Student: The target is the double-stranded RNA-binding (DRBM) domain of Arabidopsis thaliana ribonuclease 3-like protein 2. The site lies mainly on its strands, with neighboring loops and some helix, and the binder is an antibody Fv.

Target sequence: HAKTKLNEICLKKKWPKPIYSVEEDRSSVQGKRFVCSAKIKITEEKTLYMKGDEQSKIKKAESSSAYHMIRALRK

Starting design: VH: QVQLVESGGGVVQPGRSLRLSCAASGFTFSSYTMHWVRQTTGKGLEWVAIIGSDGSQKYYADSVKGRLTISRDNSKNTLYLQMNSLRVEDTALYYCARDLWGKGFRPDPFDIWGQGTMVTVSS VL: DIQMTQSPSTLSASVGDRVTITCRASQSILSYLAWYQQKPGKAPNLLIYKASNLQSGVPSRFSGSGSGTEFTLTISSLQPDDFATYYCQQYLSQYTFGQGTRVEIK

In silico complex, binder last:
Amino acid sequence: HAKTKLNEICLKKKWPKPIYSVEEDRSSVQGKRFVCSAKIKITEEKTLYMKGDEQSKIKKAESSSAYHMIRALRK
Amino acid sequence: QVQLVESGGGVVQPGRSLRLSCAASGFTFSSYTMHWVRQTTGKGLEWVAIIGSDGSQKYYADSVKGRLTISRDNSKNTLYLQMNSLRVEDTALYYCARDLWGKGFRPDPFDIWGQGTMVTVSS
Amino acid sequence: DIQMTQSPSTLSASVGDRVTITCRASQSILSYLAWYQQKPGKAPNLLIYKASNLQSGVPSRFSGSGSGTEFTLTISSLQPDDFATYYCQQYLSQYTFGQGTRVEIK
């Protein structure tokens, strides 16, 4: 539920909803792999960007990027 | 021959502006995410900014705090860095660099670098 | 911000030596680590990406390992062409370089 938690954090902080971008990497020997990045606009001048783990499914890639973004925000 | 050539460096006073250019050749410039990276003897290598292949998706290092603007003109195969309100700490050799990931937007390491253009900010 | 610390800062070695350089991240960067080589007066050259993948054209004596917070670059048998400064770089979130490791001839 990392995407849901990240949406809740952004809502509470009055930031726009997170934006996710997924890229496919077909060079993997294990078939199709996906990496997602999450982007949060904090101010007009500052946007946070975070990649997640490489995953075999798009939804898992999105959740991974949200998970790592949440960890970065808690630091 | 894949090549990046920076230009536009020079000596300027604090508070002034400077525009750097990076001419690309030998590859399809419009397909690649591009970067600016700077280097000093004191701070070493410091990433400055990134721009996606179509000119969107721009991000900056905190140290440049909206003073620097990355842009590109794909019709001229040229990357730009507009540097405003320059400070002494912006003194560095500025490189342009090509992102290894040549499709979409997935920031990766840098496989092609220019030779750099020197920017000196001093009173 | 993710800080990258290299050790040692300077390393003296002879041709034929096995050389190991370490890079430590202030937090996990998964495997999003690259290594660069830089010679005086020249731009950095990419050696390794994703912690262990050799860039095209890089000699096989270079190898990388590690994940999470600790990474190593190894040169199995140092050659004259390998005397240079080496930088690690995280690319999990934006980019941070290590301070560099200078490999000198003994």
């Amino acid at each position: 539920h990392a995407k849901t938690k990240l949406n809740e954090i952004c809502l509470k902080k009055k930031w726009p909803k997170p934006i996710y971008s997924v890229e496919e990497d077909r060079s993997s020997v294990q078939g199709k792999r996906f990496v997602c990045s999450a982007k949060i606009k904090i101010t007009e001048e500052k946007t946070l960007y975070m990649k997640g783990d490489e995953q075999s499914k798009i939804k898992k890639a999105e959740s991974s990027s949200a998970y790592h973004m949440i960890r970065a925000l808690r630091k | 021959q894949v090549q990046l050539v920076e230009s536009g460096g020079g000596v300027v006073q604090p508070g002034r502006s400077l525009r750097l250019s990076c001419a690309a050749s030998g590859f399809t410039f419009s397909s690649y995410t591009m970067h600016w990276v700077r280097q000093t003897t004191g701070k070493g290598l410091e990433w400055v900014a990134i721009i996606g292949s179509d000119g969107s998706q721009k991000y900056y290092a905190d140290s440049v705090k909206g003073r620097l603007t990355i842009s590109r003109d794909n019709s001229k195969n040229t990357l730009y860095l507009q540097m405003n309100s320059l400070r002494v700490e912006d003194t560095a050799l500025y490189y342009c660099a090509r992102d290894l990931w040549g499709k979409g937007f997935r920031p990766d390491p840098f496989d092609i670098w220019g030779q750099g253009t020197m920017v000196t900010v001093s009173s | 911000d993710i800080q990258m610390t290299q050790s040692p800062s300077t390393l003296s070695a002879s041709v034929g030596d096995r050389v190991t350089i370490t890079c430590r991240a202030s937090q996990s960067i998964l495997s999003y680590l690259a290594w660069y080589q830089q010679k005086p007066g020249k731009a950095p050259n990419l050696l390794i990406y994703k912690a262990s993948n050799l860039q095209s054209g890089v000699p096989s004596r270079f190898s990388g390992s590690g994940s999470g917070t600790e990474f190593t670059l190894t040169i199995s048998s140092l050659q004259p062409d390998d005397f240079a400064t080496y930088y690690c770089q995280q690319y999990l979130s934006q980019y941070t370089f290590g301070q560099g490791t200078r490999v000198e001839i003994k």

How do the two meet?

Tutor: All structures and binding effects here are computed, and none has been tested experimentally. Numbering is sequential along each chain; binder residues are labelled heavy or light, and the rest are the target's. Heavy CDR-H3 reaches from the acidic Glu23, Glu24 and Asp25 across to Tyr49 and Lys51. Light CDR-L3 runs along Tyr49 to Lys51, while CDR-L1 covers Gly52, Asp53 and His68.

Student: What does light Leu92Asp do in CDR-L3?

Tutor: Computed binding goes down sharply. The leucine rests against Met50 and Lys51 and shares a backbone hydrogen bond with Lys51, whereas the mutant cannot be placed reliably on the target. Burying a charge beside methionine may be costly. The start remains the working design.

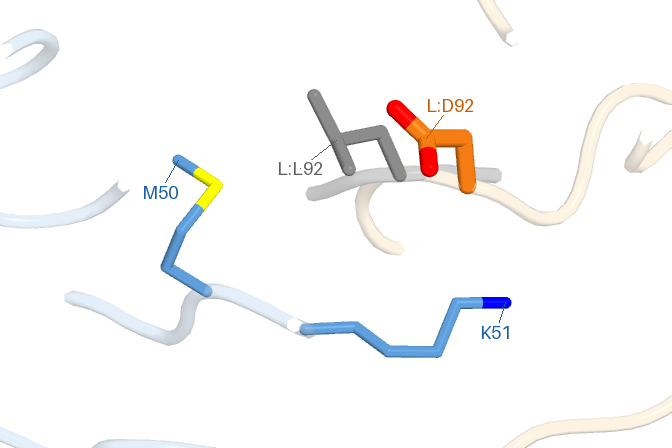
Light Leu92Asp beside target Met50 and Lys51, with the old side chain gray, the new one orange and target residues blue. Dashes in these pictures mark polar contacts in a single prediction; the text goes by what most predictions agree on, which may be fewer bonds.

Student: And heavy Pro107Phe, in CDR-H3?

Tutor: It is a better predicted binder and becomes the working design. Both residues lie against Tyr49 and hydrogen-bond to Lys51 through their backbone, but an aromatic ring may suit Tyr49 better. Elsewhere, heavy Lys65 gains a hydrogen bond to the Glu45 backbone, heavy Arg106 moves from Glu23 and Val35 to Lys51, and heavy Phe105 loses its bond to Glu23.

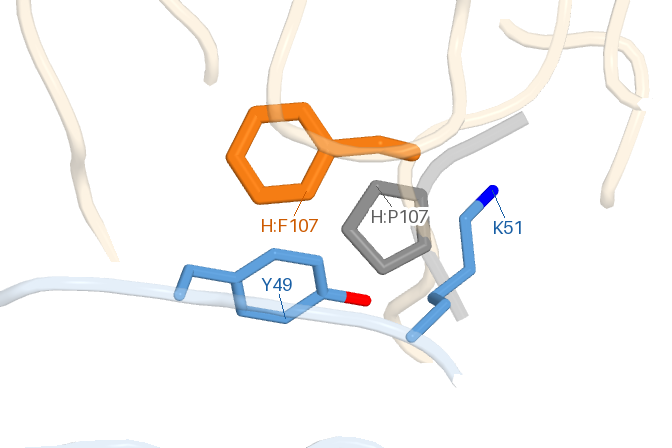
Heavy Pro107Phe with target Tyr49 and Lys51.

Student: What about heavy Leu100Tyr, Trp101Tyr, Arg106Ser and Asp108Asn together, in the same loop?

Tutor: Computed binding goes up, and all four carry forward. Heavy Tyr101 keeps the tryptophan's contacts with Glu23 and Glu24 and adds a hydrogen bond to the Glu24 backbone. Heavy Asn108 bonds to both Glu23 and Lys51, where aspartate only grazes Lys51; an amide can donate to one and accept from the other. Heavy Ser106 gives up the arginine's packing on Lys51, and heavy position 100 has no lasting contact either way. No single edit can take the credit.

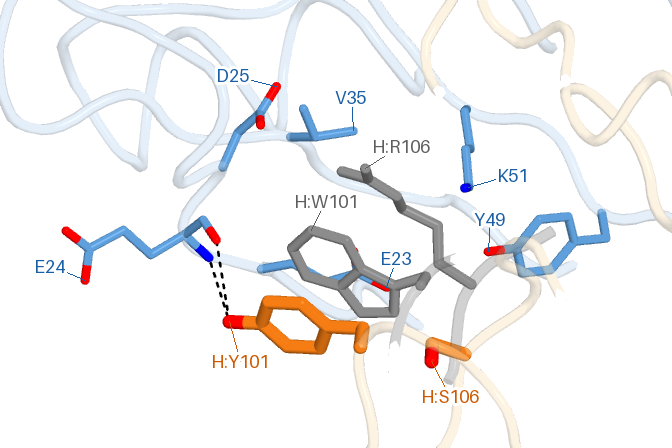
Heavy Trp101Tyr and Arg106Ser near target Glu23, Glu24, Tyr49 and Lys51.

Student: How does light Leu30Ser fare in CDR-L1?

Tutor: It is predicted to bind far worse. Leucine spans Gly52, Asp53 and His68, while serine just brushes Asp53, and light Tyr32 loses contact with Val35. The small polar side chain probably leaves this patch uncovered, so leucine stays.

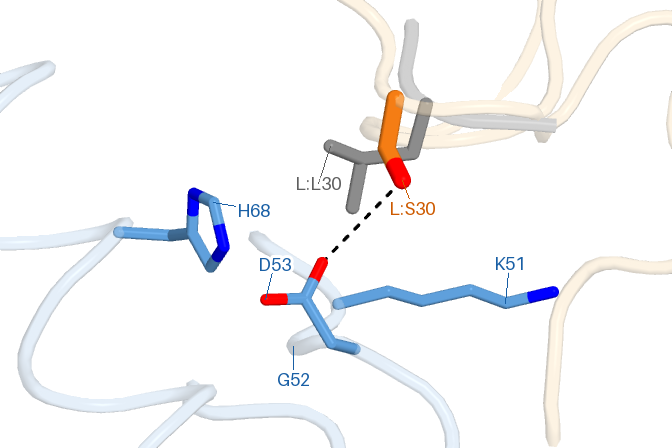
Light Leu30Ser with target Gly52, Asp53 and His68.

Student: What happens with heavy Tyr101Gly and Asn108Asp?

Tutor: This mutant is a much poorer predicted binder and is set aside. Glycine loses the tyrosine's contacts with Glu23 and Glu24. Aspartate forms a salt bridge with Lys51 but no longer bonds to Glu23, and the bridge from light Lys50 to Glu54 also disappears. Either edit, or both, could be responsible.

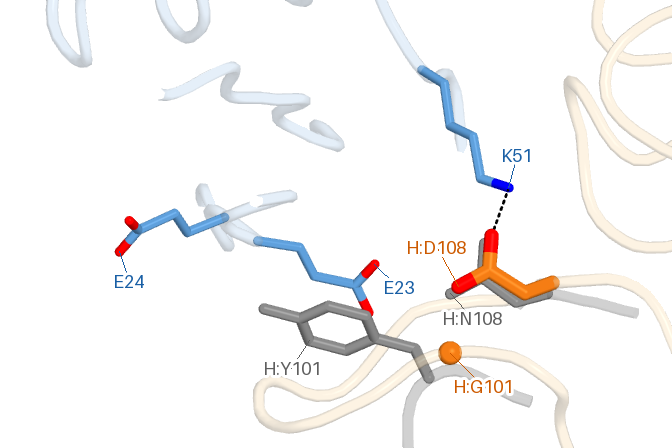
Heavy Asn108Asp and Tyr101Gly with target Glu23, Glu24 and Lys51.

Student: And light Asn53Tyr, in CDR-L2?

Tutor: The edit is predicted to be neutral and is not kept. Tyrosine settles against Ser27, which asparagine hardly reaches, but that extra contact seems to be worth little.

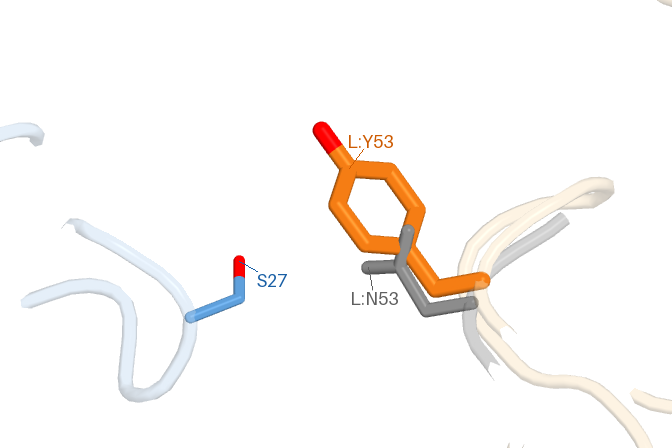
Light Asn53Tyr beside target Ser27.

Student: What does light Tyr91Leu do in CDR-L3?

Tutor: It is predicted to be strongly deleterious, so tyrosine stays. Although the tyrosine only skims Lys51, the mutant has no dependable modeled placement. Direct contacts don't explain this; the ring may support the surrounding loops.

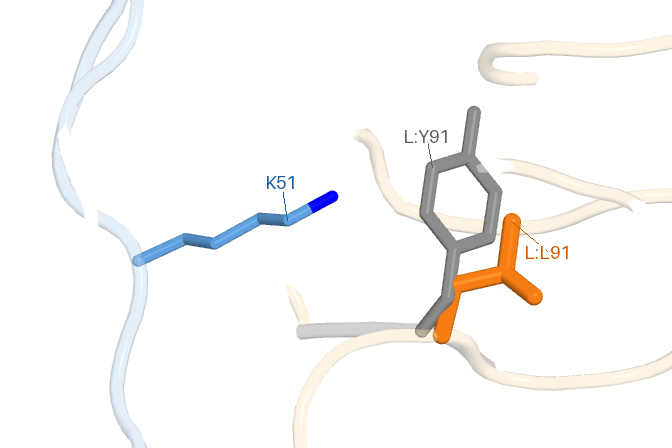
Light Tyr91Leu laid onto the earlier design's pose, beside target Lys51.

Student: How about heavy Tyr100Leu, Ser106Asn, Phe107Pro and Asn108Asp?

Tutor: The mutant is predicted to bind worse, and the working design stands. Heavy Asn106 makes contacts the serine lacks, including hydrogen bonds to Lys51 and the Val35 backbone. Heavy Pro107 keeps the phenylalanine's partners, and heavy position 100 still has none. However, heavy Asp108, while bridging to Lys51, brings a negative charge close to Glu23. That repulsion or the lost aromatic rings may outweigh the gains.

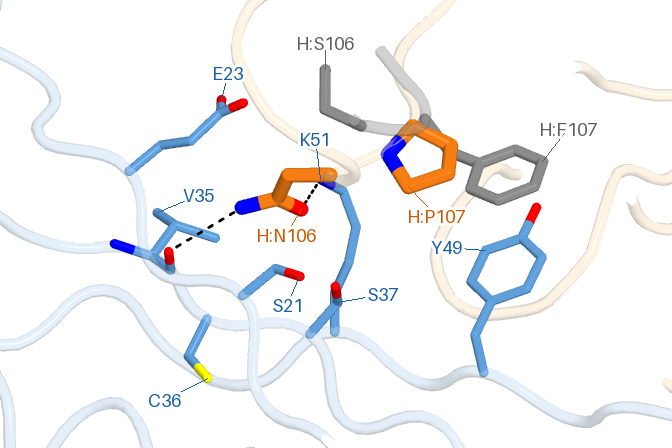
Heavy Ser106Asn and Phe107Pro near target Glu23, Val35, Tyr49 and Lys51.

Student: What about light Leu30Pro?

Tutor: Computed binding drops steeply, so leucine is retained. Like serine, proline loses Gly52 and His68 and scarcely meets Asp53. A new hydrogen bond from light Gln27 to Lys75 does not compensate. Both replacements suggest that leucine's reach matters.

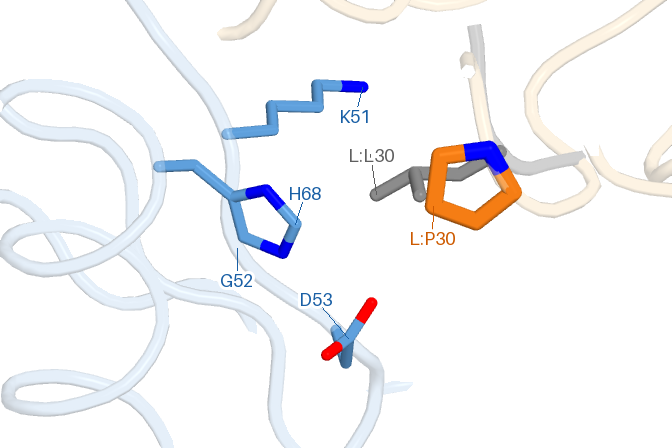
Light Leu30Pro with target Gly52, Asp53 and His68.

Student: And light Ser31Lys in CDR-L1, together with light Leu92Ala?

Tutor: The pair is predicted to be beneficial and joins the working design. Lysine forms a salt bridge with Glu54, where serine has no stable contact, and the heavy Tyr101 backbone gains a bond to Arg26. Alanine loses the leucine's packing but preserves the backbone bond with Lys51. The two contributions can't be separated, but leucine is dispensable here, hinting that aspartate's earlier problem is its charge.

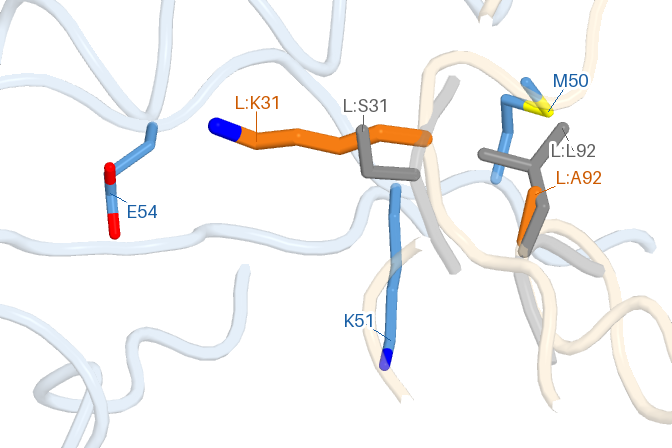
Light Leu92Ala and Ser31Lys with target Met50, Lys51 and Glu54.

Student: How does light Asn53Thr fare?

Tutor: Computed binding is about the same, and asparagine stays. Threonine loses the faint touch on Ser27. With neither more nor less contact making a difference, this position looks tolerant.

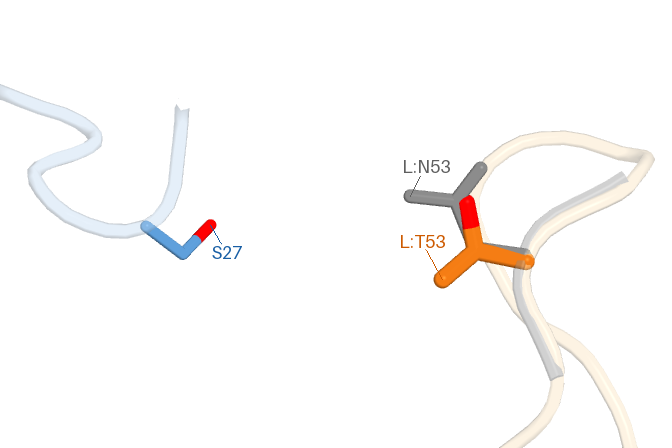
Light Asn53Thr beside target Ser27.

Student: What of heavy Tyr59Phe in CDR-H2, with heavy Tyr100Arg, light Tyr91Phe and light Ser93Asn?

Tutor: Together they are predicted to be very harmful, and none is kept. Heavy Phe59 still lies against Thr47, light Phe91 still grazes Lys51, and light Asn93 keeps the bond to the Tyr49 backbone while adding packing. Heavy Arg100 loses only a glancing contact with Arg26. Such small changes don't account for the decline.

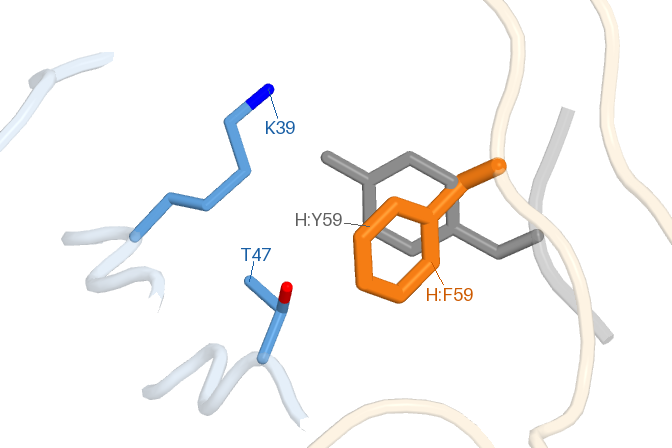
Heavy Tyr59Phe with target Lys39 and Thr47.

Student: What does light Tyr95Thr do in CDR-L3?

Tutor: It is predicted to bind better and becomes the working design. Neither residue makes a lasting target contact, so the effect is probably indirect. Heavy Tyr59 gains a hydrogen bond to the Thr47 backbone while heavy Tyr101 loses its bond to Arg26, suggesting a shift in how the antibody sits.

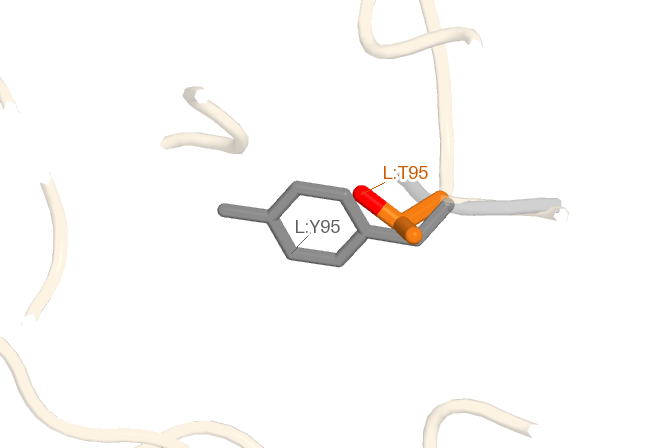
Light Tyr95Thr, with no target residue near enough to be drawn.

Student: And light Tyr91Phe alone?

Tutor: It is predicted to be harmless, though with no gain it is not adopted. Its backbone hydrogen-bonds to Lys51, while light Tyr32 loses contact with Val35. Set beside the leucine result, this suggests that the ring matters more than the hydroxyl. It also makes this edit a less likely cause of the decline in the combination that includes it.

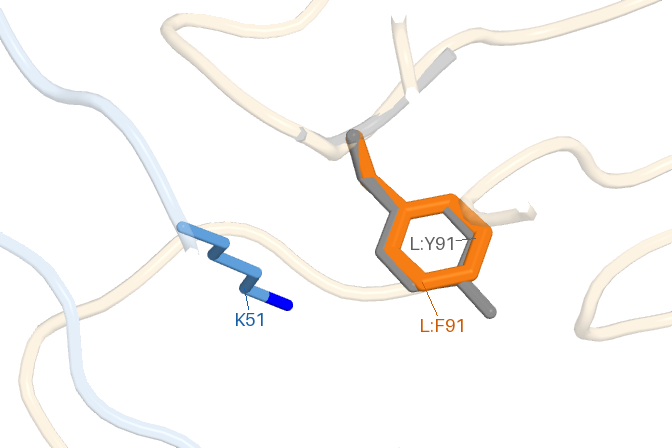
Light Tyr91Phe beside target Lys51.

Student: What about light Ser93Val, in the same loop?

Tutor: That mutant is a poorer predicted binder, so serine stays. Valine rests against Tyr49 and Met50 but has no hydroxyl to bond to the Tyr49 backbone. The salt bridge from light Asp1 to Lys46 is lost too. Nonpolar contact seems a poor exchange for these polar ones.

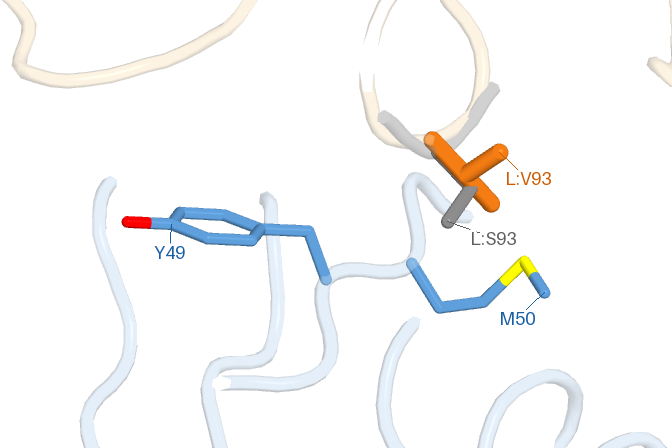
Light Ser93Val with target Tyr49 and Met50.

Student: Which design comes out best overall?

Tutor: The one carrying heavy Leu100Tyr, Trp101Tyr, Arg106Ser, Pro107Phe and Asp108Asn, plus light Ser31Lys, Leu92Ala and Tyr95Thr. It is predicted to bind far better than the start, and its interface is modeled with confidence.

Final design: VH: QVQLVESGGGVVQPGRSLRLSCAASGFTFSSYTMHWVRQTTGKGLEWVAIIGSDGSQKYYADSVKGRLTISRDNSKNTLYLQMNSLRVEDTALYYCARDYYGKGFSFNPFDIWGQGTMVTVSS VL: DIQMTQSPSTLSASVGDRVTITCRASQSILKYLAWYQQKPGKAPNLLIYKASNLQSGVPSRFSGSGSGTEFTLTISSLQPDDFATYYCQQYASQTTFGQGTRVEIK

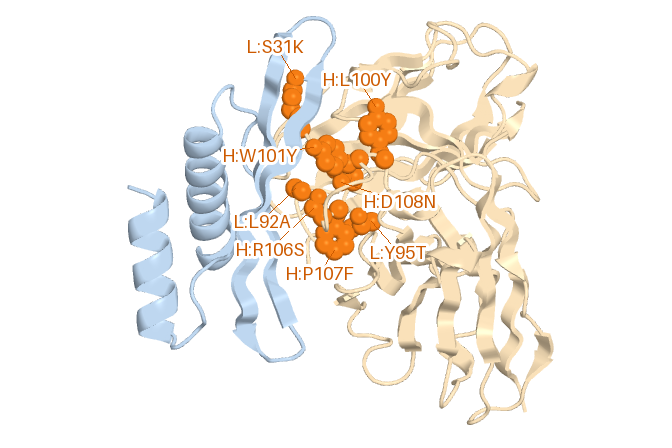
The whole final complex, with the target pale blue, the binder pale orange and side chains that differ from the start as orange spheres.

Student: So what does this target want from a binder?

Tutor: The predictions favor hydrogen bonds along the Tyr49 to Lys51 strand, from light Ser93 and the backbone of light position 92, where alanine suffices. Around these they favor leucine at light 30 to cover Gly52, Asp53 and His68, phenylalanine at heavy 107 against Tyr49, an aromatic ring at light 91, and threonine over tyrosine at light 95. Near Glu23, the favored combination has neutral polar side chains at heavy 106 and 108, with the asparagine also reaching Lys51.

Heavy Tyr59 and light Tyr32 supply further packing. Salt bridges join heavy Asp62 and light Asp1 to Lys46, and light Lys50 to Asp25 and Glu54. Heavy Tyr101 and light Lys31 belong to favored combinations, but their contacts are not among the final model's main ones, so their roles are less certain.

The predictions disfavor aspartate at light 92, serine or proline at light 30, leucine at light 91 and valine at light 93. They also lean against glycine at heavy 101 and aspartate at heavy 108, though that evidence comes only from combined edits.